The starting design is a 78-residue minibinder set against a RES domain-containing protein from Hyphomicrobiales.

Target: MILWRVSNYADLSGDGGLIAAGRWHEKGIPVVYCCDHPSTCLLEILVHVDIEDLPDDYQLLKIDCPDDVAVATISMDHAQFDDLDWTRREGSGLLAENSCCLIPVPSVIMPEATNFIINPRHPDANRLKIEKAIRYPFDSRLLR

Starting design: QISFKPFLEENAKDDTRSKIIKKFIKKFIKENNIDLLDKGSVRKARRALLDAMPDMPEADKRALFEAFNSMLIDLYPQ

In silico complex, binder last:
């Protein structure tokens, strides 16, 4: 399975989770956020960032995930997607349980896409590989 | 609130300027408890960053803001 992430750091350490909370984790938990398609990565960033604060380019990571890594099965109740207290508790609980390496999560911006969080502390995490890390410019038509 | 000039002086012996900037921005983000899902929280943090570097050269101010914006891209949930 191929997963995609925009990051200036070509690693899967999840160290960003130690310094800030996200949608699916509380502050202090190592975690990597990624998408099932590279276009979704851009959408997820562009909805959070004011145009004046975007860098000129981005680094896109292509992550090769072996087909037999442990993947969680979760019930996605769409009514709870917008409850950040609930999503943070649920994601943090699954990361702490550490039964799976990949946890599928809904994409709010692209409902037909499936995003994933990676638990870097899971034994299968060492089997994930960054196959490519390439910098691309943001198209100027996206920045208006 | 931490300030960049004392932090730079404390770390200049062992690290490059680029590494010192990155370390400072990580510490700044962690200490300011930024809500990444609230643009108002992020804008407030950017203003606080400006206050953390009084009397700095414009090149240093630009480098700190670039590192801050770059680190936010890495932290935003995808």
């Amino acid at each position: 399975m191929i997963l995609w992430r925009v990051s200036n750091y070509a690693d899967l350490s999840g160290d960003g989770g130690l310094i800030a909370a996200g949608r699916w984790h509380e502050k202090g938990i190592p975690v990597v956020y990624c998408c099932d398609h590279p276009s979704t990565c851009l959408l997820e960033i562009l909805v959070h960032v004011d145009i004046e604060d975007l860098p000129d380019d981005y680094q896109l990571l292509k992550i090769d995930c072996p087909d037999d890594v442990a993947v969680a099965t979760i019930s996605m109740d769409h009514a709870q997607f917008d409850d950040l207290d609930w999503t943070r508790r649920e994601g943090s609980g699954l990361l702490a349980e550490n039964s799976c390496c990949l946890i599928p999560v809904p994409s709010v911006i692209m409902p037909e896409a499936t995003n994933f969080i990676i638990n870097p502390r899971h034994p299968d995490a060492n089997r994930l590989k960054i196959e490519k890390a390439i910098r691309y410019p943001f198209d100027s038509r996206l920045l208006r | 609130q931490i300030s960049f000039k004392p932090f730079l002086e404390e770390n200049a012996k062992d690290d490059t300027r680029s590494k010192i900037i990155k370390k400072f921005i990580k510490k700044f983000i962690k200490e300011n408890n930024i809500d990444l899902l609230d643009k108002g929280s992020v804008r407030k943090a950017r203003r606080a960053l400006l206050d953390a570097m009084p009397d700095m050269p414009e090149a240093d101010k630009r480098a700190l803001f670039e590192a801050f914006n770059s680190m936010l891209i890495d932290l935003y949930p995808q």

The binder's second helix lies on target Ile19, and its third forms salt bridges with target Asp50 and Asp53. Its fourth helix and tail reach target Arg5 to Tyr9 and Tyr33. All structures are predicted, and every outcome comes from scoring their interfaces, not from measurement. Each trial alters the parent, the best design so far.

Trial 1 swaps Leu37 to Ser, Val42 to Ile and Pro77 to Val, and ranks lower. Ser37 adds a hydrogen bond to target Arg88, but Val77 lacks the proline's contact with target Arg23. Binder Asp74 also loses its salt bridge to target Arg5, so disturbance near the tail may outweigh the gain.

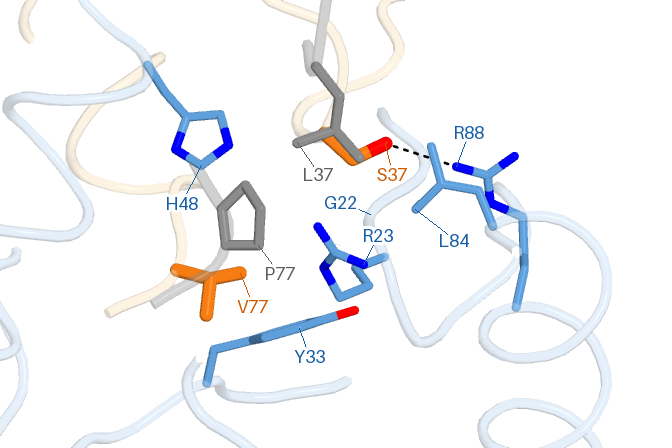
Leu37 to Ser and Pro77 to Val near target Arg23, Tyr33 and Arg88, with old side chains gray, new ones orange and target residues blue. Throughout, dashed lines are the polar contacts of just the one model drawn; the text follows the consensus of the predictions, so the two can differ.

Trial 2 combines Lys30 to Ser, Leu37 to Ser and Asn69 to Met, and the modelled interface improves. The serine hydroxyls hydrogen-bond to target Lys27 and Arg88, respectively, while the longer Met69 packs against target Asp53. Binder Ile34 and Leu36 gain backbone hydrogen bonds with target Ala21. All three swaps carry forward, with credit unresolved.

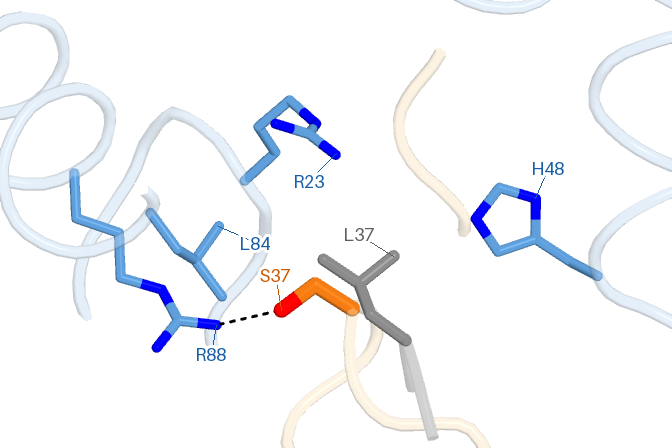
Leu37 to Ser beside target Arg23, Leu84 and Arg88.

With Ala67 to Leu, Tyr76 to His and Gln78 to Asn, trial 3 ranks far lower. Leu67 finds no steady partner, and His76 gives up the tyrosine's packing on target His48 and Val49. Asn78 keeps its predecessor's contacts, but binder Ile34 loses its bond to target Ala21.

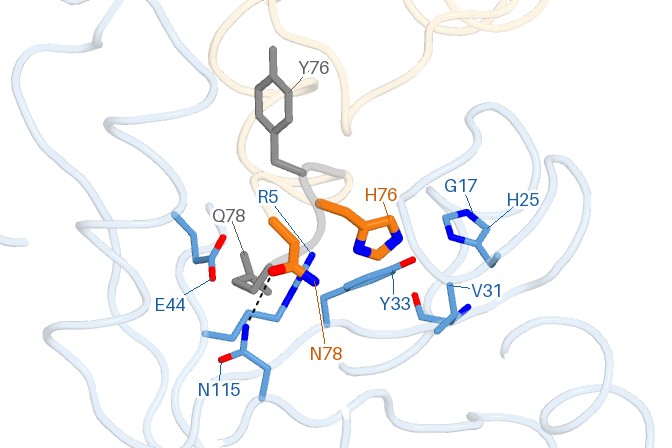
Gln78 to Asn and Tyr76 to His near target Arg5, Tyr33 and Glu44.

Trial 4, Asn33 to Glu with Ser70 to Ala, is expected to be a much weaker binder. Glu33 forms a salt bridge with target Lys27, but Ala70 has no hydroxyl to hydrogen-bond with target Asn8 and Tyr9, plausibly the costlier change.

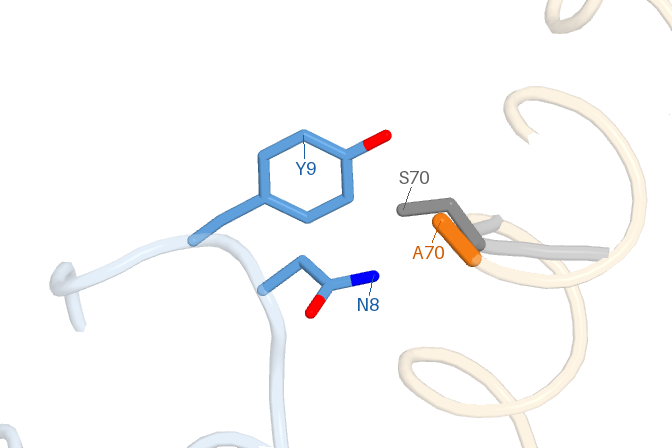
Ser70 to Ala beside target Asn8 and Tyr9.

In trial 5, Ile34 to Val, Met69 to Phe and Pro77 to Gly make the modelled interface deteriorate sharply. Phe69 adds contact with target Val49, but Val34 loses the backbone bond to target Ala21 and Gly77 leaves target Tyr33. Replacing rigid proline with flexible glycine may loosen the tail.

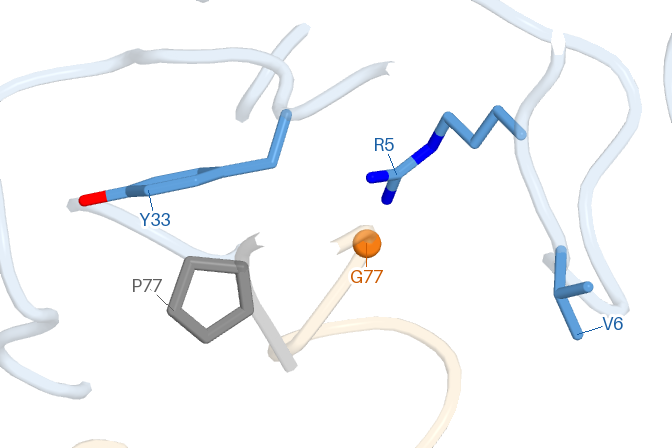
Pro77 to Gly near target Arg5, Val6 and Tyr33, with the old binder laid onto the new pose.

Trial 6 introduces Arg43 to His, Met69 to Arg and Ile73 to Tyr, and is far inferior by the score. Tyr73 adds packing on target Val6 and Ile45, and Arg69 lies against target Asp53 without a salt bridge. His43 reduces the salt bridge with target Asp50 to a hydrogen bond, suggesting that positive charge matters there.

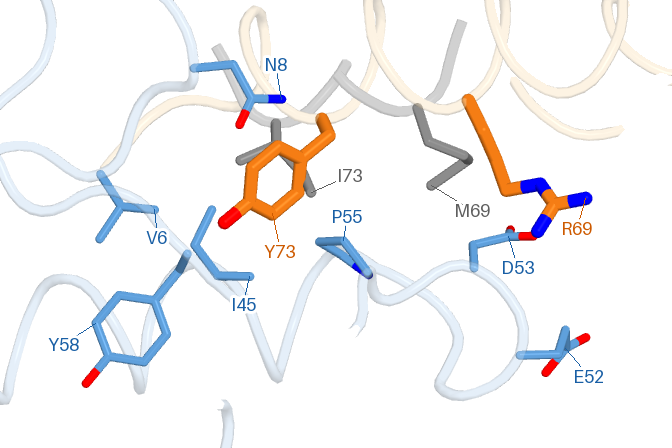
Ile73 to Tyr and Met69 to Arg near target Val6, Ile45, Asp53 and Pro55.

Trial 7 pairs Ser70 to Lys with Asp74 to Leu and ranks far lower. The binder can no longer be placed reliably. In the parent, these positions bond to target Arg5, Ser7, Asn8 and Tyr9, a polar network that a long lysine and a nonpolar leucine probably cannot preserve.

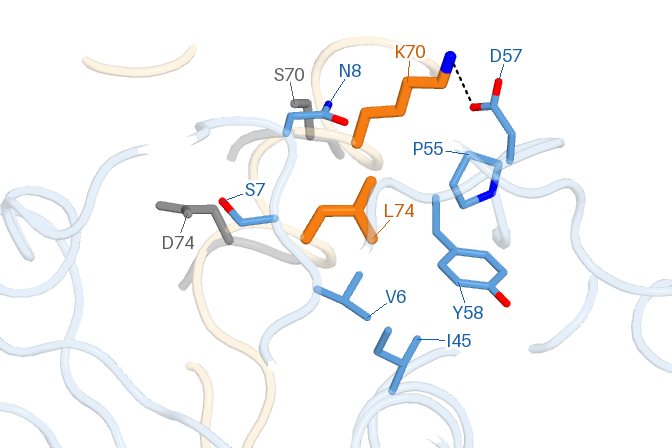
Asp74 to Leu and Ser70 to Lys with target Val6, Ser7 and Asn8.

Leu36 to Tyr and Asp74 to Ser give trial 8 a weaker predicted affinity. Ser74 hydrogen-bonds to target Asn8 but, being neutral, forfeits the salt bridge with target Arg5. Bulky Tyr36 loses the backbone bond with target Ala21, and binder Ser70 loses its hydrogen bonds.

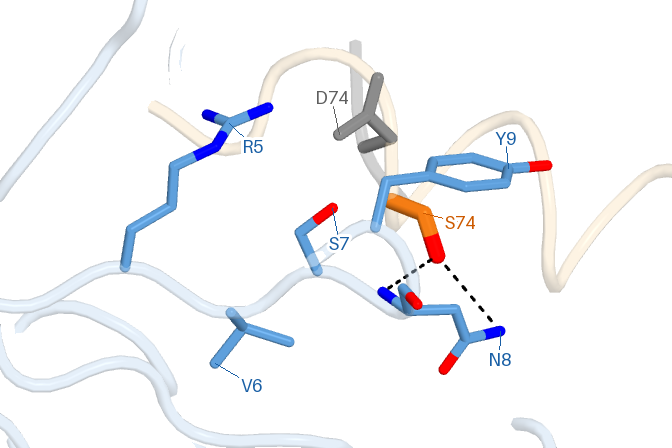
Asp74 to Ser beside target Arg5 to Tyr9.

Trial 9 swaps Ile34 to Val, Leu36 to Val and Lys39 to Arg, and is superior by the score. Both valines keep the backbone bonds with target Ala21, while Arg39 retains the bonds to target Val47 and Asp50. The advantage may lie in packing gained elsewhere, on target Arg23, Ile45 and Val49. This becomes the parent.

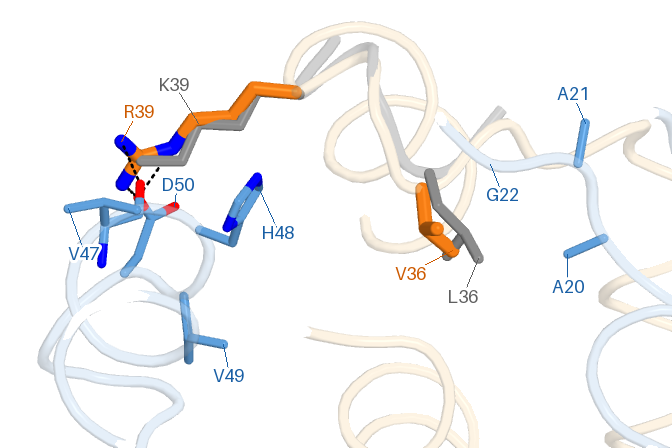
Leu36 to Val and Lys39 to Arg near target Ala21, Val47 and Asp50.

Trial 10, Leu75 to Ala with Tyr76 to Gly, is expected to be a stronger binder. Ala75 still meets target Gly16, while Gly76 surrenders the packing on target His48 and Val49. Binder Arg39 now packs on target His48 and Asp50, and binder Arg43 on the same aspartate, so less bulk may let the third helix settle closer. Both swaps are kept.

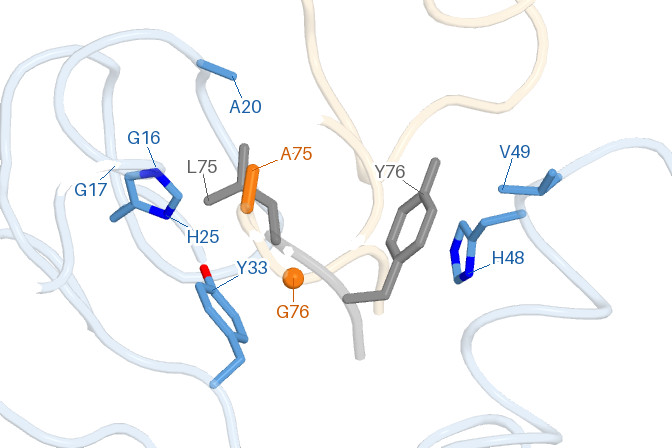
Leu75 to Ala and Tyr76 to Gly near target Gly16, His48 and Val49.

With Ser30 to Gly, Val34 to Ala and Phe65 to Leu, trial 11 deteriorates markedly in the model. Backbone bonds to target Lys27 and Ala21 survive, but Gly30 loses contact with target Ile19 and Leu65 with target Asp53. The smaller residues apparently leave too little packing.

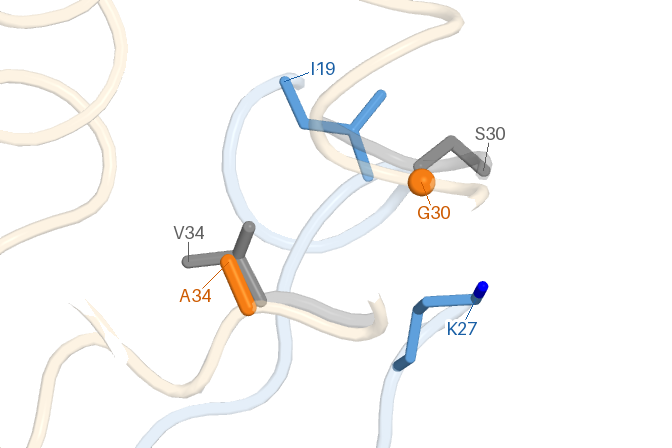
Ser30 to Gly and Val34 to Ala near target Ile19 and Lys27.

Trial 12 makes Val42 to Ile, Pro54 to Ala and Ser70 to Asn, and ranks about level, leaving the parent in place. Ile42 packs on target His48, and position 54 stays off the interface. Asn70 reproduces the serine's hydrogen bond to target Asn8, suggesting that either small polar residue serves.

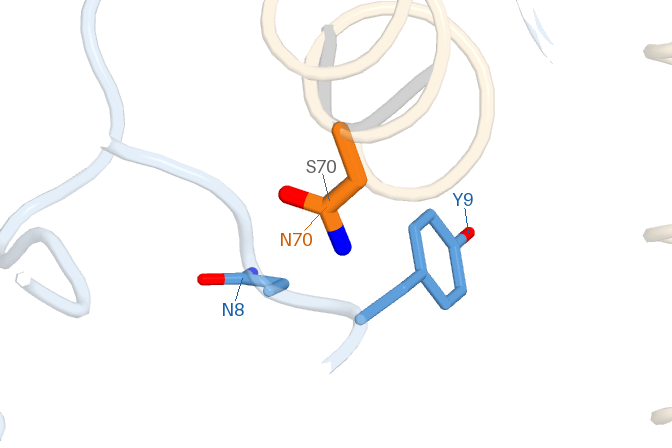
Ser70 to Asn beside target Asn8 and Tyr9.

Ile29 to Met, Val34 to Ala and Ser37 to His leave trial 13 inferior by the score. Met29 stays on target Ile19, but Ala34 loses the bond to target Ala21. His37 trades the hydrogen bond to target Arg88 for packing on target His48 and Leu84, seemingly a poor exchange.

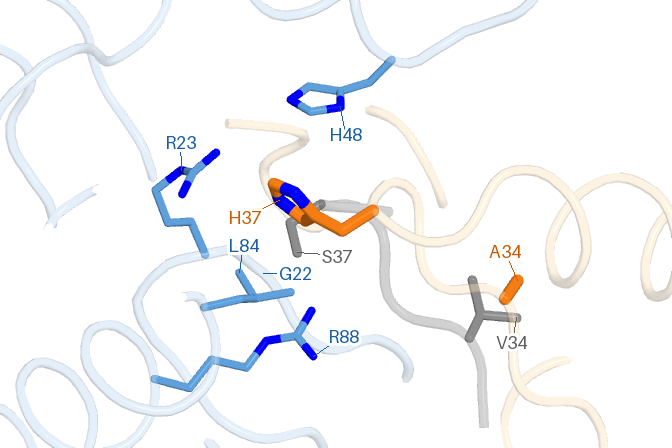
Ser37 to His and Val34 to Ala near target Arg23, His48, Leu84 and Arg88.

Trial 14, Arg39 to Asn with Ile73 to Thr, is predicted to bind more weakly. Neutral Asn39 hydrogen-bonds to target Val47 and His48 but cannot form the salt bridge with target Asp50. The smaller, polar Thr73 only grazes the hydrophobic patch that isoleucine covers at target Val6, Ile45 and Pro55.

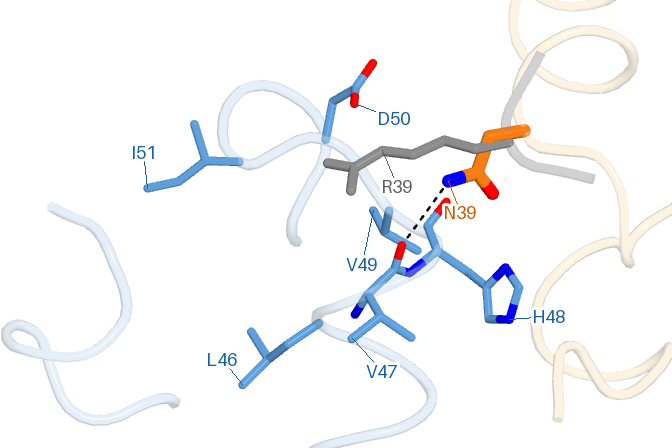
Arg39 to Asn beside target Val47, His48 and Asp50.

Trial 15 combines Arg46 to Leu, Met71 to Glu and Gly76 to Lys, and ranks far lower. Glu71 hydrogen-bonds to target Tyr9 and Lys76 packs on target Tyr33, but Leu46 abandons the salt bridge with target Asp53. Binder Arg39 and Arg43 also lose packing on target Asp50, perhaps because bulk returns at position 76.

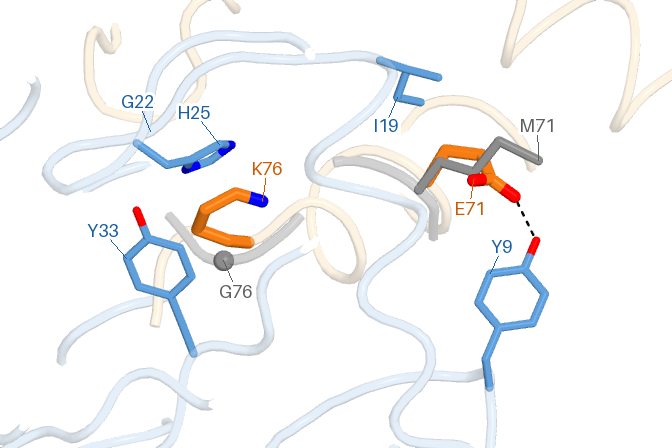
Gly76 to Lys and Met71 to Glu near target Tyr9 and Tyr33.

With Ile29 to Thr, Arg39 to Lys and Gly76 to Arg, trial 16 is far inferior by the score. No dependable pose emerges, so contacts cannot explain the result. Earlier parents accommodate Lys39, which casts more suspicion on crowding by Arg76 or on lost hydrophobic contact with target Ile19.

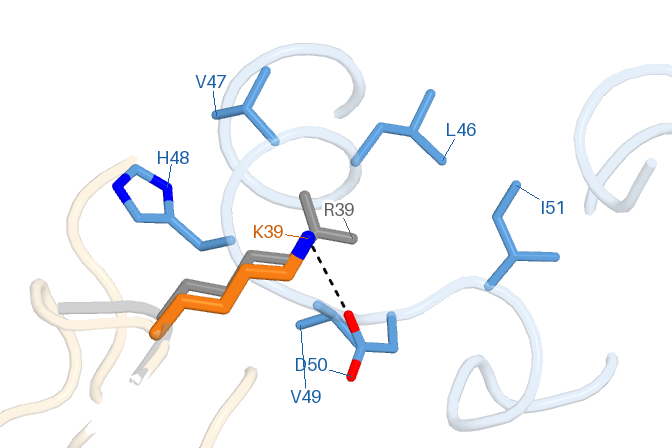
Arg39 to Lys with target Val47, His48 and Asp50.

The best design is that of trial 10, which ranks far above the start and has a confidently predicted interface. It carries Ser30, Val34, Val36, Ser37, Arg39, Met69, Ala75 and Gly76.

Final design: QISFKPFLEENAKDDTRSKIIKKFIKKFISENNVDVSDRGSVRKARRALLDAMPDMPEADKRALFEAFMSMLIDAGPQ

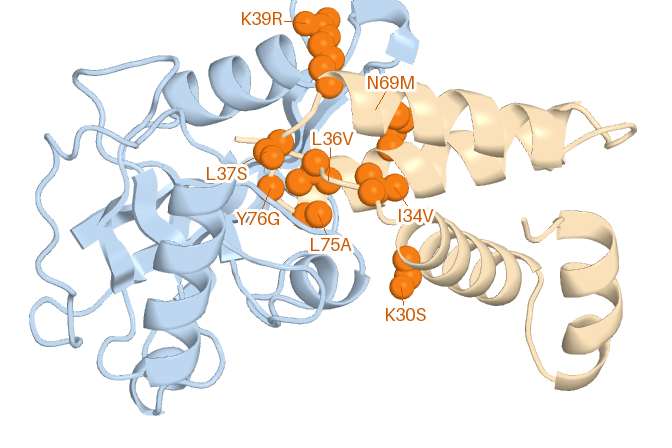
The final complex, with the target pale blue, the binder pale orange and side chains that differ from the start as orange spheres.

Because the swaps come in groups, preferences at single positions are inferences. The predictions favor positive side chains at binder positions 39, 43 and 46, facing target Asp50 and Asp53, and binder Asp74 facing target Arg5. They favor small polar residues at binder positions 30, 37 and 70, against target Lys27, Arg88 and Asn8, and valines at 34 and 36, whose backbone bonds to target Ala21. Binder Ile29, Phe65, Met69 and Ile73 supply nonpolar packing, while the tail fares best with small residues at 75 and 76 and proline at 77. The changes to avoid are neutralizing the salt bridges, shrinking the packing residues and adding bulk at binder positions 36 or 76.